# Fitting a minibinder to a Lin1244/Lin1753-like domain

The surface our binder covered was largely hydrophobic: tryptophans, leucines and isoleucines from helices and loops, accompanied by a histidine and an arginine. It belonged to a bacterial Lin1244/Lin1753-like N-terminal domain-containing protein.

Target sequence: MITKDPLKDHRIRKINGSFAWISHRFIRQGYWDSLNYQELVLYLFLVMVADRQGMSYYGYDKICSLTAISLDEYIQARNGLIDKDLIAFDGRLFQVLSLPRKAVATQTSKAPKQPVGHCGLIPIGEIFQKSLNITGGPND

We began with an 81-residue minibinder that laid its first two helices across this surface.

Starting sequence: SPQESILEIIKELAQLVKNGTPEKAQLAAMLIVLSASQLLKDKIRKAIKILEETEKEADSGSPQAFFLRWAIAELQDMLNN

A model of the two together, with the target as the first chain:
């Protein structure tokens, strides 16, 4: 069993007594609306694959393949999530952090060039199917 | 209860489908399907009812309504398997 130490010990996410991989606060306190599409895709991928402490290990090539976003989109999304204090990343390990008390960004994130994003609808389906295999396949 | 928490998240996600841009609405709809795969069948039936009520509120020709109908079909398929 591989053990991953938290990058920020005081920011361990809580799974509050119920099995729901996104919290009601994430939706109700405006975090969902503060993220652009690529940020949301990356964040939700990391939430799904993370261990109970929010830790995961994925290379950029695997993430881009599974999420169907480009390397440039991935880098921008990753940095946006770090800037919004939703994840930590040390070059190797990710940590999905406990939600801050306030959303860090404005009400809407600046989206990259949006008209090209509609082609990603089918790759999102692949992300869900692959994530179901990752999360639905592993037991205990 | 974990089942009721998942169902409440699905209710909130359904509103995000209805009110979101097409790309974010699709993501929310896919999260509904992923979340519903963890539900017992009686809760899947409740989720379908929530989605049907939300779909009636959306413009029938919109992408958001399409994603809600897609999610409903996926959940109905879960009941039959």
């Amino acid at each position: 069993m591989i053990t991953k130490d938290p990058l920020k010990d005081h920011r361990i996410r809580k799974i509050n007594g119920s099995f729901a991989w996104i919290s009601h606060r994430f939706i109700r306190q405006g975090y969902w609306d503060s993220l652009n599409y690529q940020e949301l895709v990356l964040y939700l991928f990391l939430v799904m694959v993370a261990d109970r402490q929010g830790m995961s290990y994925y290379g950029y090539d695997k993430i881009c393949s599974l999420t169907a976003i480009s390397l440039d989109e991935y880098i921008q999304a990753r940095n946006g999530l770090i800037d919004k204090d939703l994840i930590a990343f040390d070059g190797r390990l990710f940590q999905v952090l406990s939600l801050p008390r306030k959303a860090v960004a404005t009400q809407t994130s600046k989206a990259p060039k949006q008209p090209v994003g509609h082609c990603g609808l089918i790759p999102i389906g692949e992300i869900f199917q692959k994530s179901l295999n990752i999360t639905g396949g592993p037991n205990d | 209860s974990p089942q009721e928490s998942i169902l409440e998240i699905i209710k909130e996600l359904a509103q995000l489908v209805k009110n979101g841009t097409p790309e974010k609405a699709q993501l929310a709809a896919m999260l509904i399907v992923l979340s519903a795969s963890q539900l017992l069948k009686d809760k899947i039936r409740k989720a379908i009812k929530i989605l049907e009520e939300t779909e009636k509120e959306a413009d029938s020709g919109s992408p958001q309504a399409f994603f809600l109908r897609w999610a409903i079909a996926e959940l109905q398929d879960m009941l039959n398997n």

Every statement about binding here came from a predicted score for a modelled interface, with neither structures nor outcomes measured. Each mutant was made from the running best and compared with it.

## 1. L27T

L27T underperformed the start by a wide margin in silico. On binder helix 2, Leu27 had nestled among the target's Trp32, Leu40, Val41, Leu44 and Phe128. With threonine there, the binder could not be placed reliably. A shorter, partly polar side chain probably left this greasy pocket underfilled.

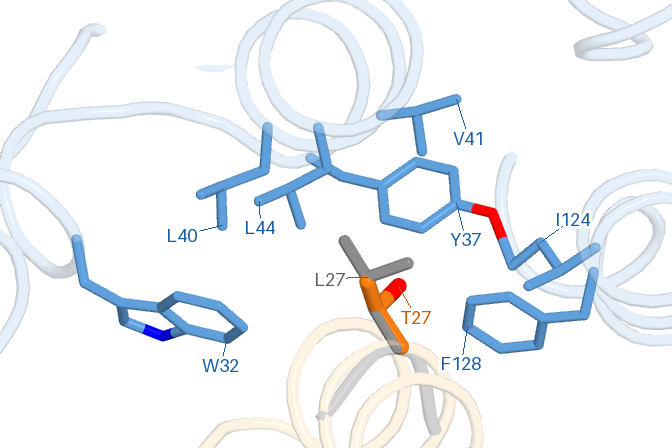
L27T overlaid on the earlier pose, with the old side chain gray, the new one orange, and target residues including Trp32, Leu40 and Leu44 blue. These views use one predicted model apiece and draw its polar contacts as dashes; the text goes by what most predictions agree on, which may be fewer bonds.

## 2. E8G+Q26R

Predicted binding was weaker for E8G+Q26R. Binder Glu8, on helix 1, had touched target His24 and formed a salt bridge with Arg28, while binder Gln26, on helix 2, had rested against target Leu121. No dependable pose emerged. Losing the bridge, loosening the helix with glycine or adding arginine could each have contributed.

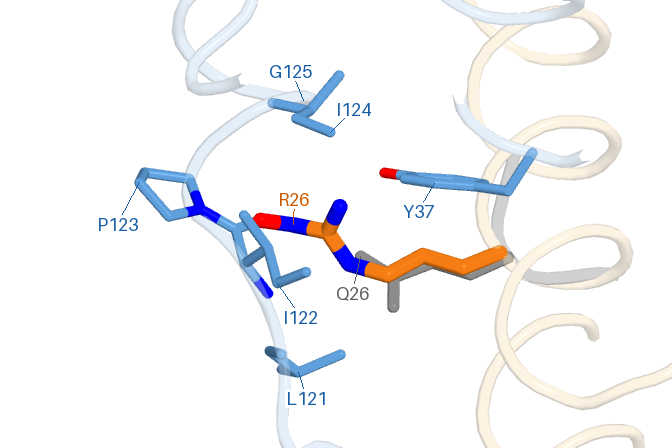
Q26R beside target Tyr37, Leu121 and Ile124.

## 3. E8L+E23V

By the model, E8L+E23V was far less likely to bind. It removed two binder charges: Glu8, the partner of target Arg28, and Glu23, which had lain against target Tyr37 from helix 2. The new arrangement was uncertain, and neither mutation could be blamed alone.

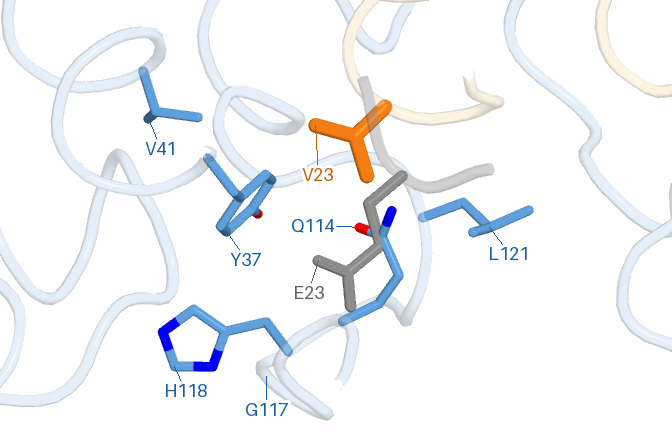
E23V near target Tyr37, Val41 and His118.

## 4. L13N+M30W

L13N+M30W was greatly inferior by the score. Binder Leu13, on helix 1, had met target Ile27, and binder Met30, on helix 2, had covered target Ile124, Gly125 and Phe128. The model settled on no convincing complex. Asparagine may have been too polar for its neighbour, or tryptophan too bulky to replace flexible methionine.

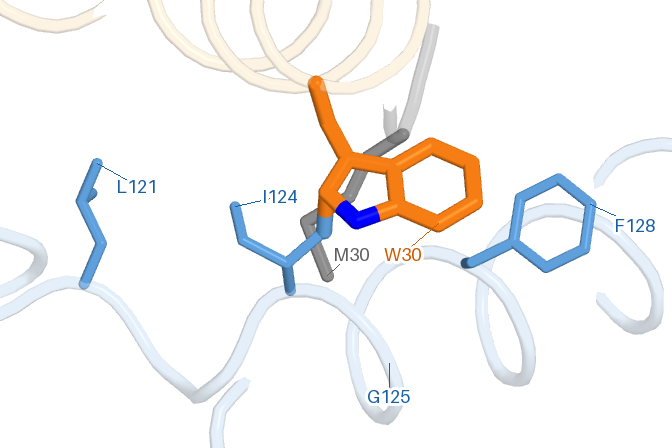
M30W with target Ile124, Gly125 and Phe128.

## 5. E12D

E12D outperformed the start in silico and became the running best. On binder helix 1, aspartate kept glutamate's packing against target Ile27 and Arg28, along with the salt bridge to Arg28. It gave up a hydrogen bond to target His24, and binder Leu34 lost touch with target Leu132. Perhaps the shorter acid held the bridge with less flexibility, but the contacts did not explain the gain.

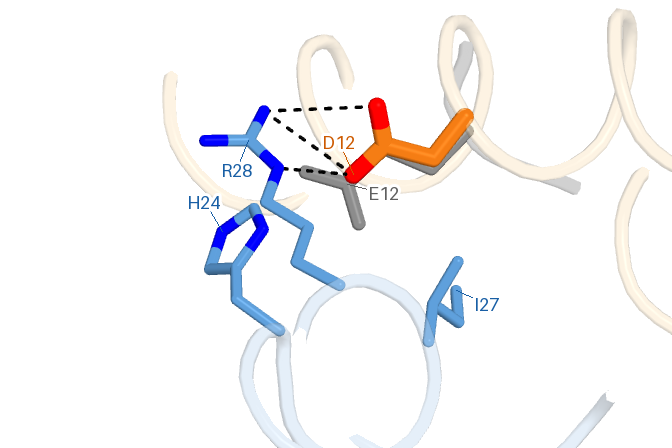
E12D alongside target His24, Ile27 and Arg28.

## 6. I9L+S37A

Predicted binding grew stronger with I9L+S37A, and both mutations were carried forward. Binder Ile9 had leaned on target His24, whereas leucine only brushed Ile22, His24 and Ile27. Binder position 37, on helix 2, made no lasting contact either way.

Elsewhere, hydrogen bonds appeared from the backbone of binder Ser5 to target His24, and from binder Gln38 to the backbone of target Phe19. Both new residues favor helices, so either might have steadied the binder.

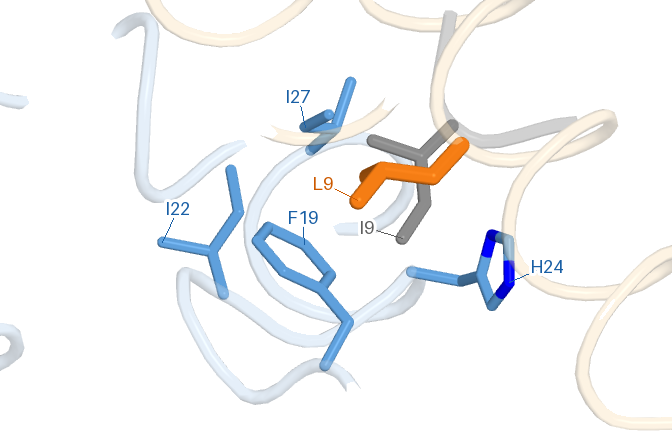
I9L among target Ile22, His24 and Ile27.

## 7. L31R

With L31R, predicted binding was much weaker. Leu31, midway along binder helix 2, had sat against target Trp21, Trp32 and Leu44. Arginine yielded no trustworthy pose, presumably because burying a long, charged side chain among those hydrophobic groups was costly.

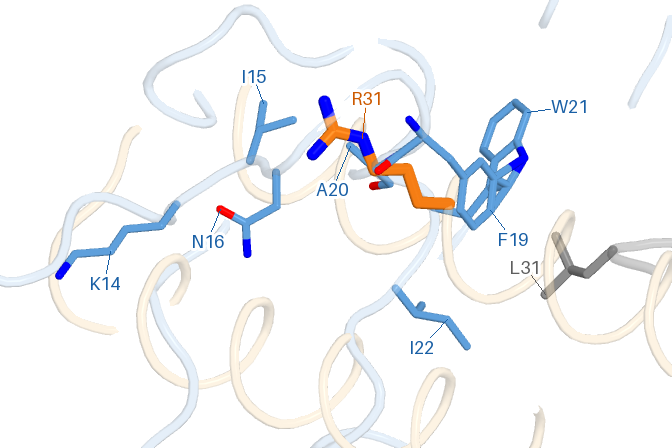
L31R overlaid on the earlier pose, near target Phe19, Trp21 and Ile22.

## 8. L16F

The score ranked L16F as far inferior. Like leucine, phenylalanine reached target Ile27 and Trp32 from binder helix 1. Yet binder Leu13 lost target Ile27, binder Met30 lost target Phe128, and binder Gln38 lost its hydrogen bond. The larger ring seemed to keep its own partners at the expense of the wider fit.

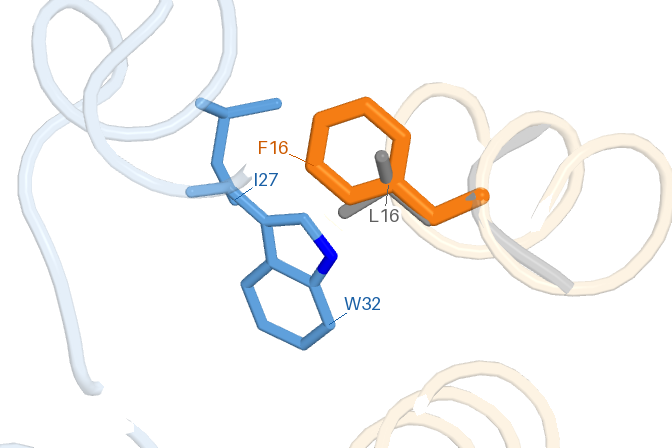
L16F with target Ile27 and Trp32, the earlier binder overlaid on the new pose.

## 9. S5E+L34M

S5E+L34M came out about level by the score and was not kept. On binder helix 1, Glu5 merely grazed target His24, where serine had made a backbone hydrogen bond. On helix 2, position 34 traded packing against target Trp21 for a faint touch on Leu132. Binder Leu27 also lost target Leu44, and binder Gln38 its hydrogen bond. Why these losses cost so little was unclear.

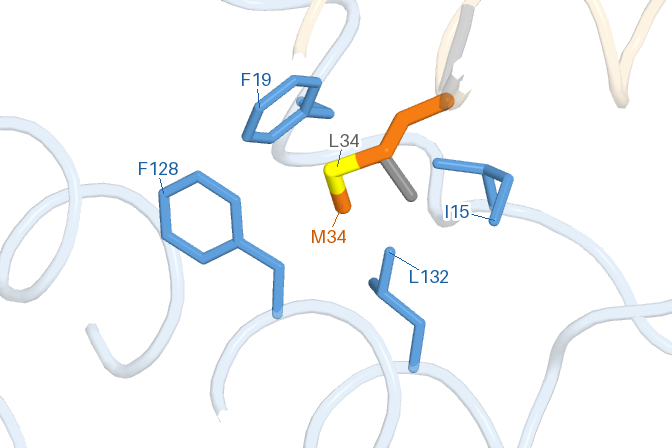
L34M near target Phe19, Phe128 and Leu132, the earlier binder overlaid on the new pose.

## 10. E23G+L31V

E23G+L31V was superior by the score and took over as the running best. Binder Gly23 only skimmed target Tyr37 and Lys113, where glutamate had pressed on Tyr37. Binder Val31 kept target Trp21 and Leu44 but released Trp32, which binder Leu13 now reached. Binder Glu8 lost its salt bridge, and binder Lys24 stopped packing against Trp32. Smaller residues may have let the helices resettle, though neither mutation was tested alone.

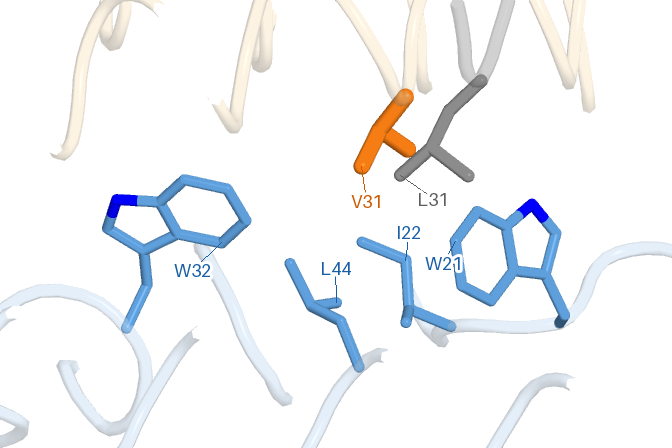
L31V amid target Trp21, Trp32 and Leu44.

## 11. K24E+F67Y

The model judged K24E+F67Y much less likely to bind. From binder helix 2, Lys24 had hydrogen-bonded to the backbone of target Trp32 and Leu35 and lain against Leu40. Binder Phe67, on helix 4, had hardly reached target His118. No reliable pose remained. Glutamate cannot donate hydrogen bonds to backbone carbonyls, which made K24E the likelier, though unproven, cause.

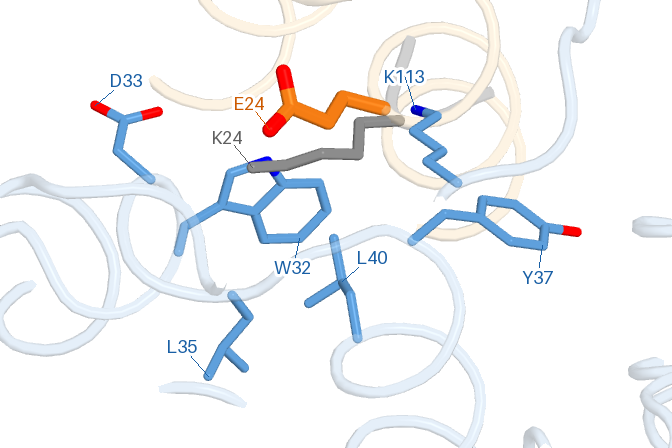
K24E overlaid on the earlier pose, beside target Trp32, Leu35 and Leu40.

## 12. L27I

In silico, L27I underperformed heavily. Isoleucine preserved the binder's contacts with target Trp32, Tyr37, Leu40 and Val41, but missed Leu44 and Ile124, which leucine had reached in the running best. Notice that the two residues are isomers. Branching closer to the backbone apparently gave a shape that could not fill the pocket.

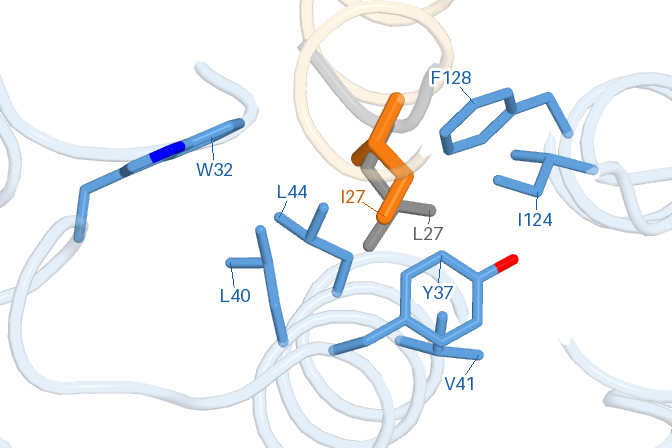
L27I surrounded by target Trp32, Leu40, Leu44 and Ile124.

## 13. L9G

Predicted binding became far weaker with L9G. In the running best, binder Leu9 had rested on target Ile22, and without it the binder's placement was uncertain. Glycine removed that hydrophobic side chain and probably made helix 1 floppier too.

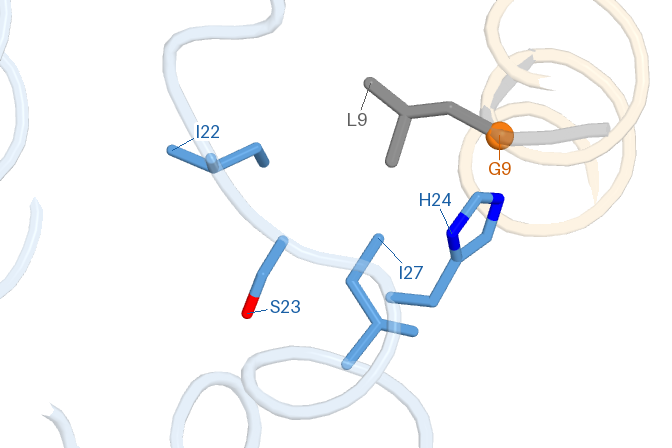
L9G overlaid on the earlier pose, near target Ile22, His24 and Ile27.

## 14. L16V

L16V was inferior by the score. Binder Val16 held on to target Trp32 but lost Ile27. Binder Glu8 regained its bridge to target Arg28 and binder Leu34 picked up target Met48, without making up the difference. Taken with L16F, this suggested a space sized for leucine.

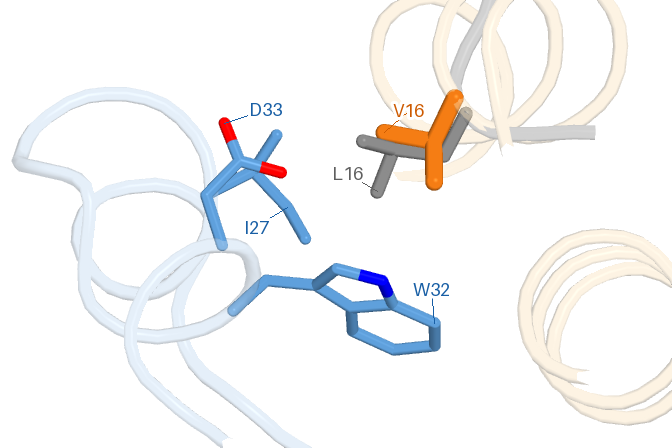
L16V facing target Ile27, Trp32 and Asp33.

## 15. S5A+L27F

S5A+L27F was far less likely to bind, by the model, and gave no credible pose. Binder Ser5 had bonded to target His24 through its backbone, which alanine could in principle also do. Binder Leu27 had filled the pocket around target Trp32 and Leu44. Given that position's earlier sensitivity, an ill-fitting ring was plausible, although its effect was not isolated.

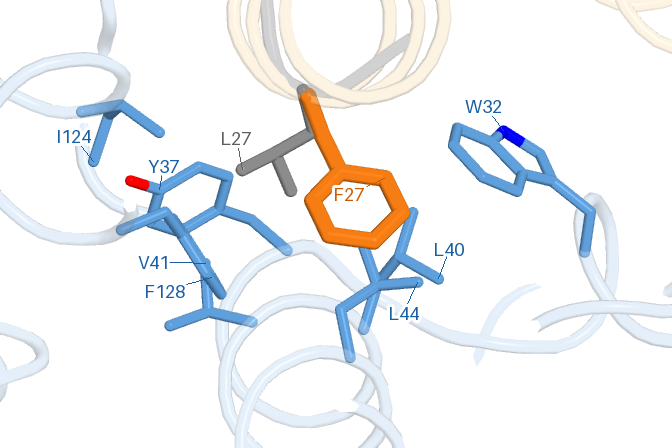
L27F overlaid on the earlier pose, among target Trp32, Leu44 and Ile124.

## 16. K11E+L34M

K11E+L34M sharply underperformed in silico. Binder position 11, on helix 1, had no persistent target contact before or after. Binder Met34 kept target Leu132 but exchanged Trp21 for Met48 and Phe128. The pose shifted, and binder Val31 lost Trp21 as well. Since L34M had been tolerated alongside S5E, the charge reversal or the changed surroundings may have mattered.

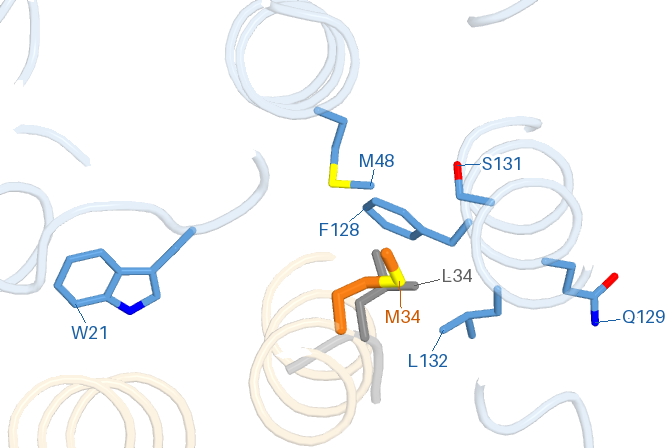
L34M with target Trp21, Met48, Phe128 and Leu132.

## What this target wanted

The best design overall was mutant 10, carrying I9L+E12D+E23G+L31V+S37A. Its predicted binding was far stronger than the start's, and its interface was modelled with confidence.

Final sequence: SPQESILELIKDLAQLVKNGTPGKAQLAAMVIVLSAAQLLKDKIRKAIKILEETEKEADSGSPQAFFLRWAIAELQDMLNN

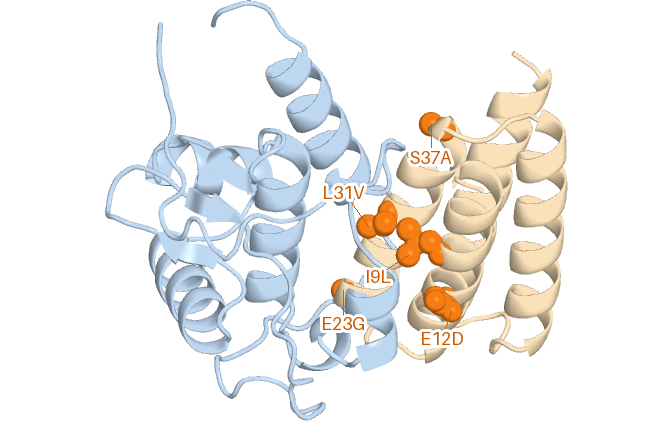
The final complex, with the target pale blue, the binder pale orange and side chains that differ from the start as orange spheres.

So what did the predictions favor? Above all, they favored closely fitted aliphatic side chains: leucine at binder position 27, in the pocket around target Trp32 and Leu44, and leucine at position 16, against target Ile27 and Trp32. Binder Leu9, Leu13, Met30, Val31 and Leu34 completed the hydrophobic face, although much of their evidence came from paired mutations.

Around that face, the predictions preferred aspartate at binder position 12, opposite target Arg28, and probably lysine at position 24 for bonding to the target's backbone. They disfavored reshaping binder position 16 or 27, burying a charge at 31 and putting glycine at 9. Being hydrophobic was not enough for this surface, because even an isomer of leucine could weaken predicted binding greatly.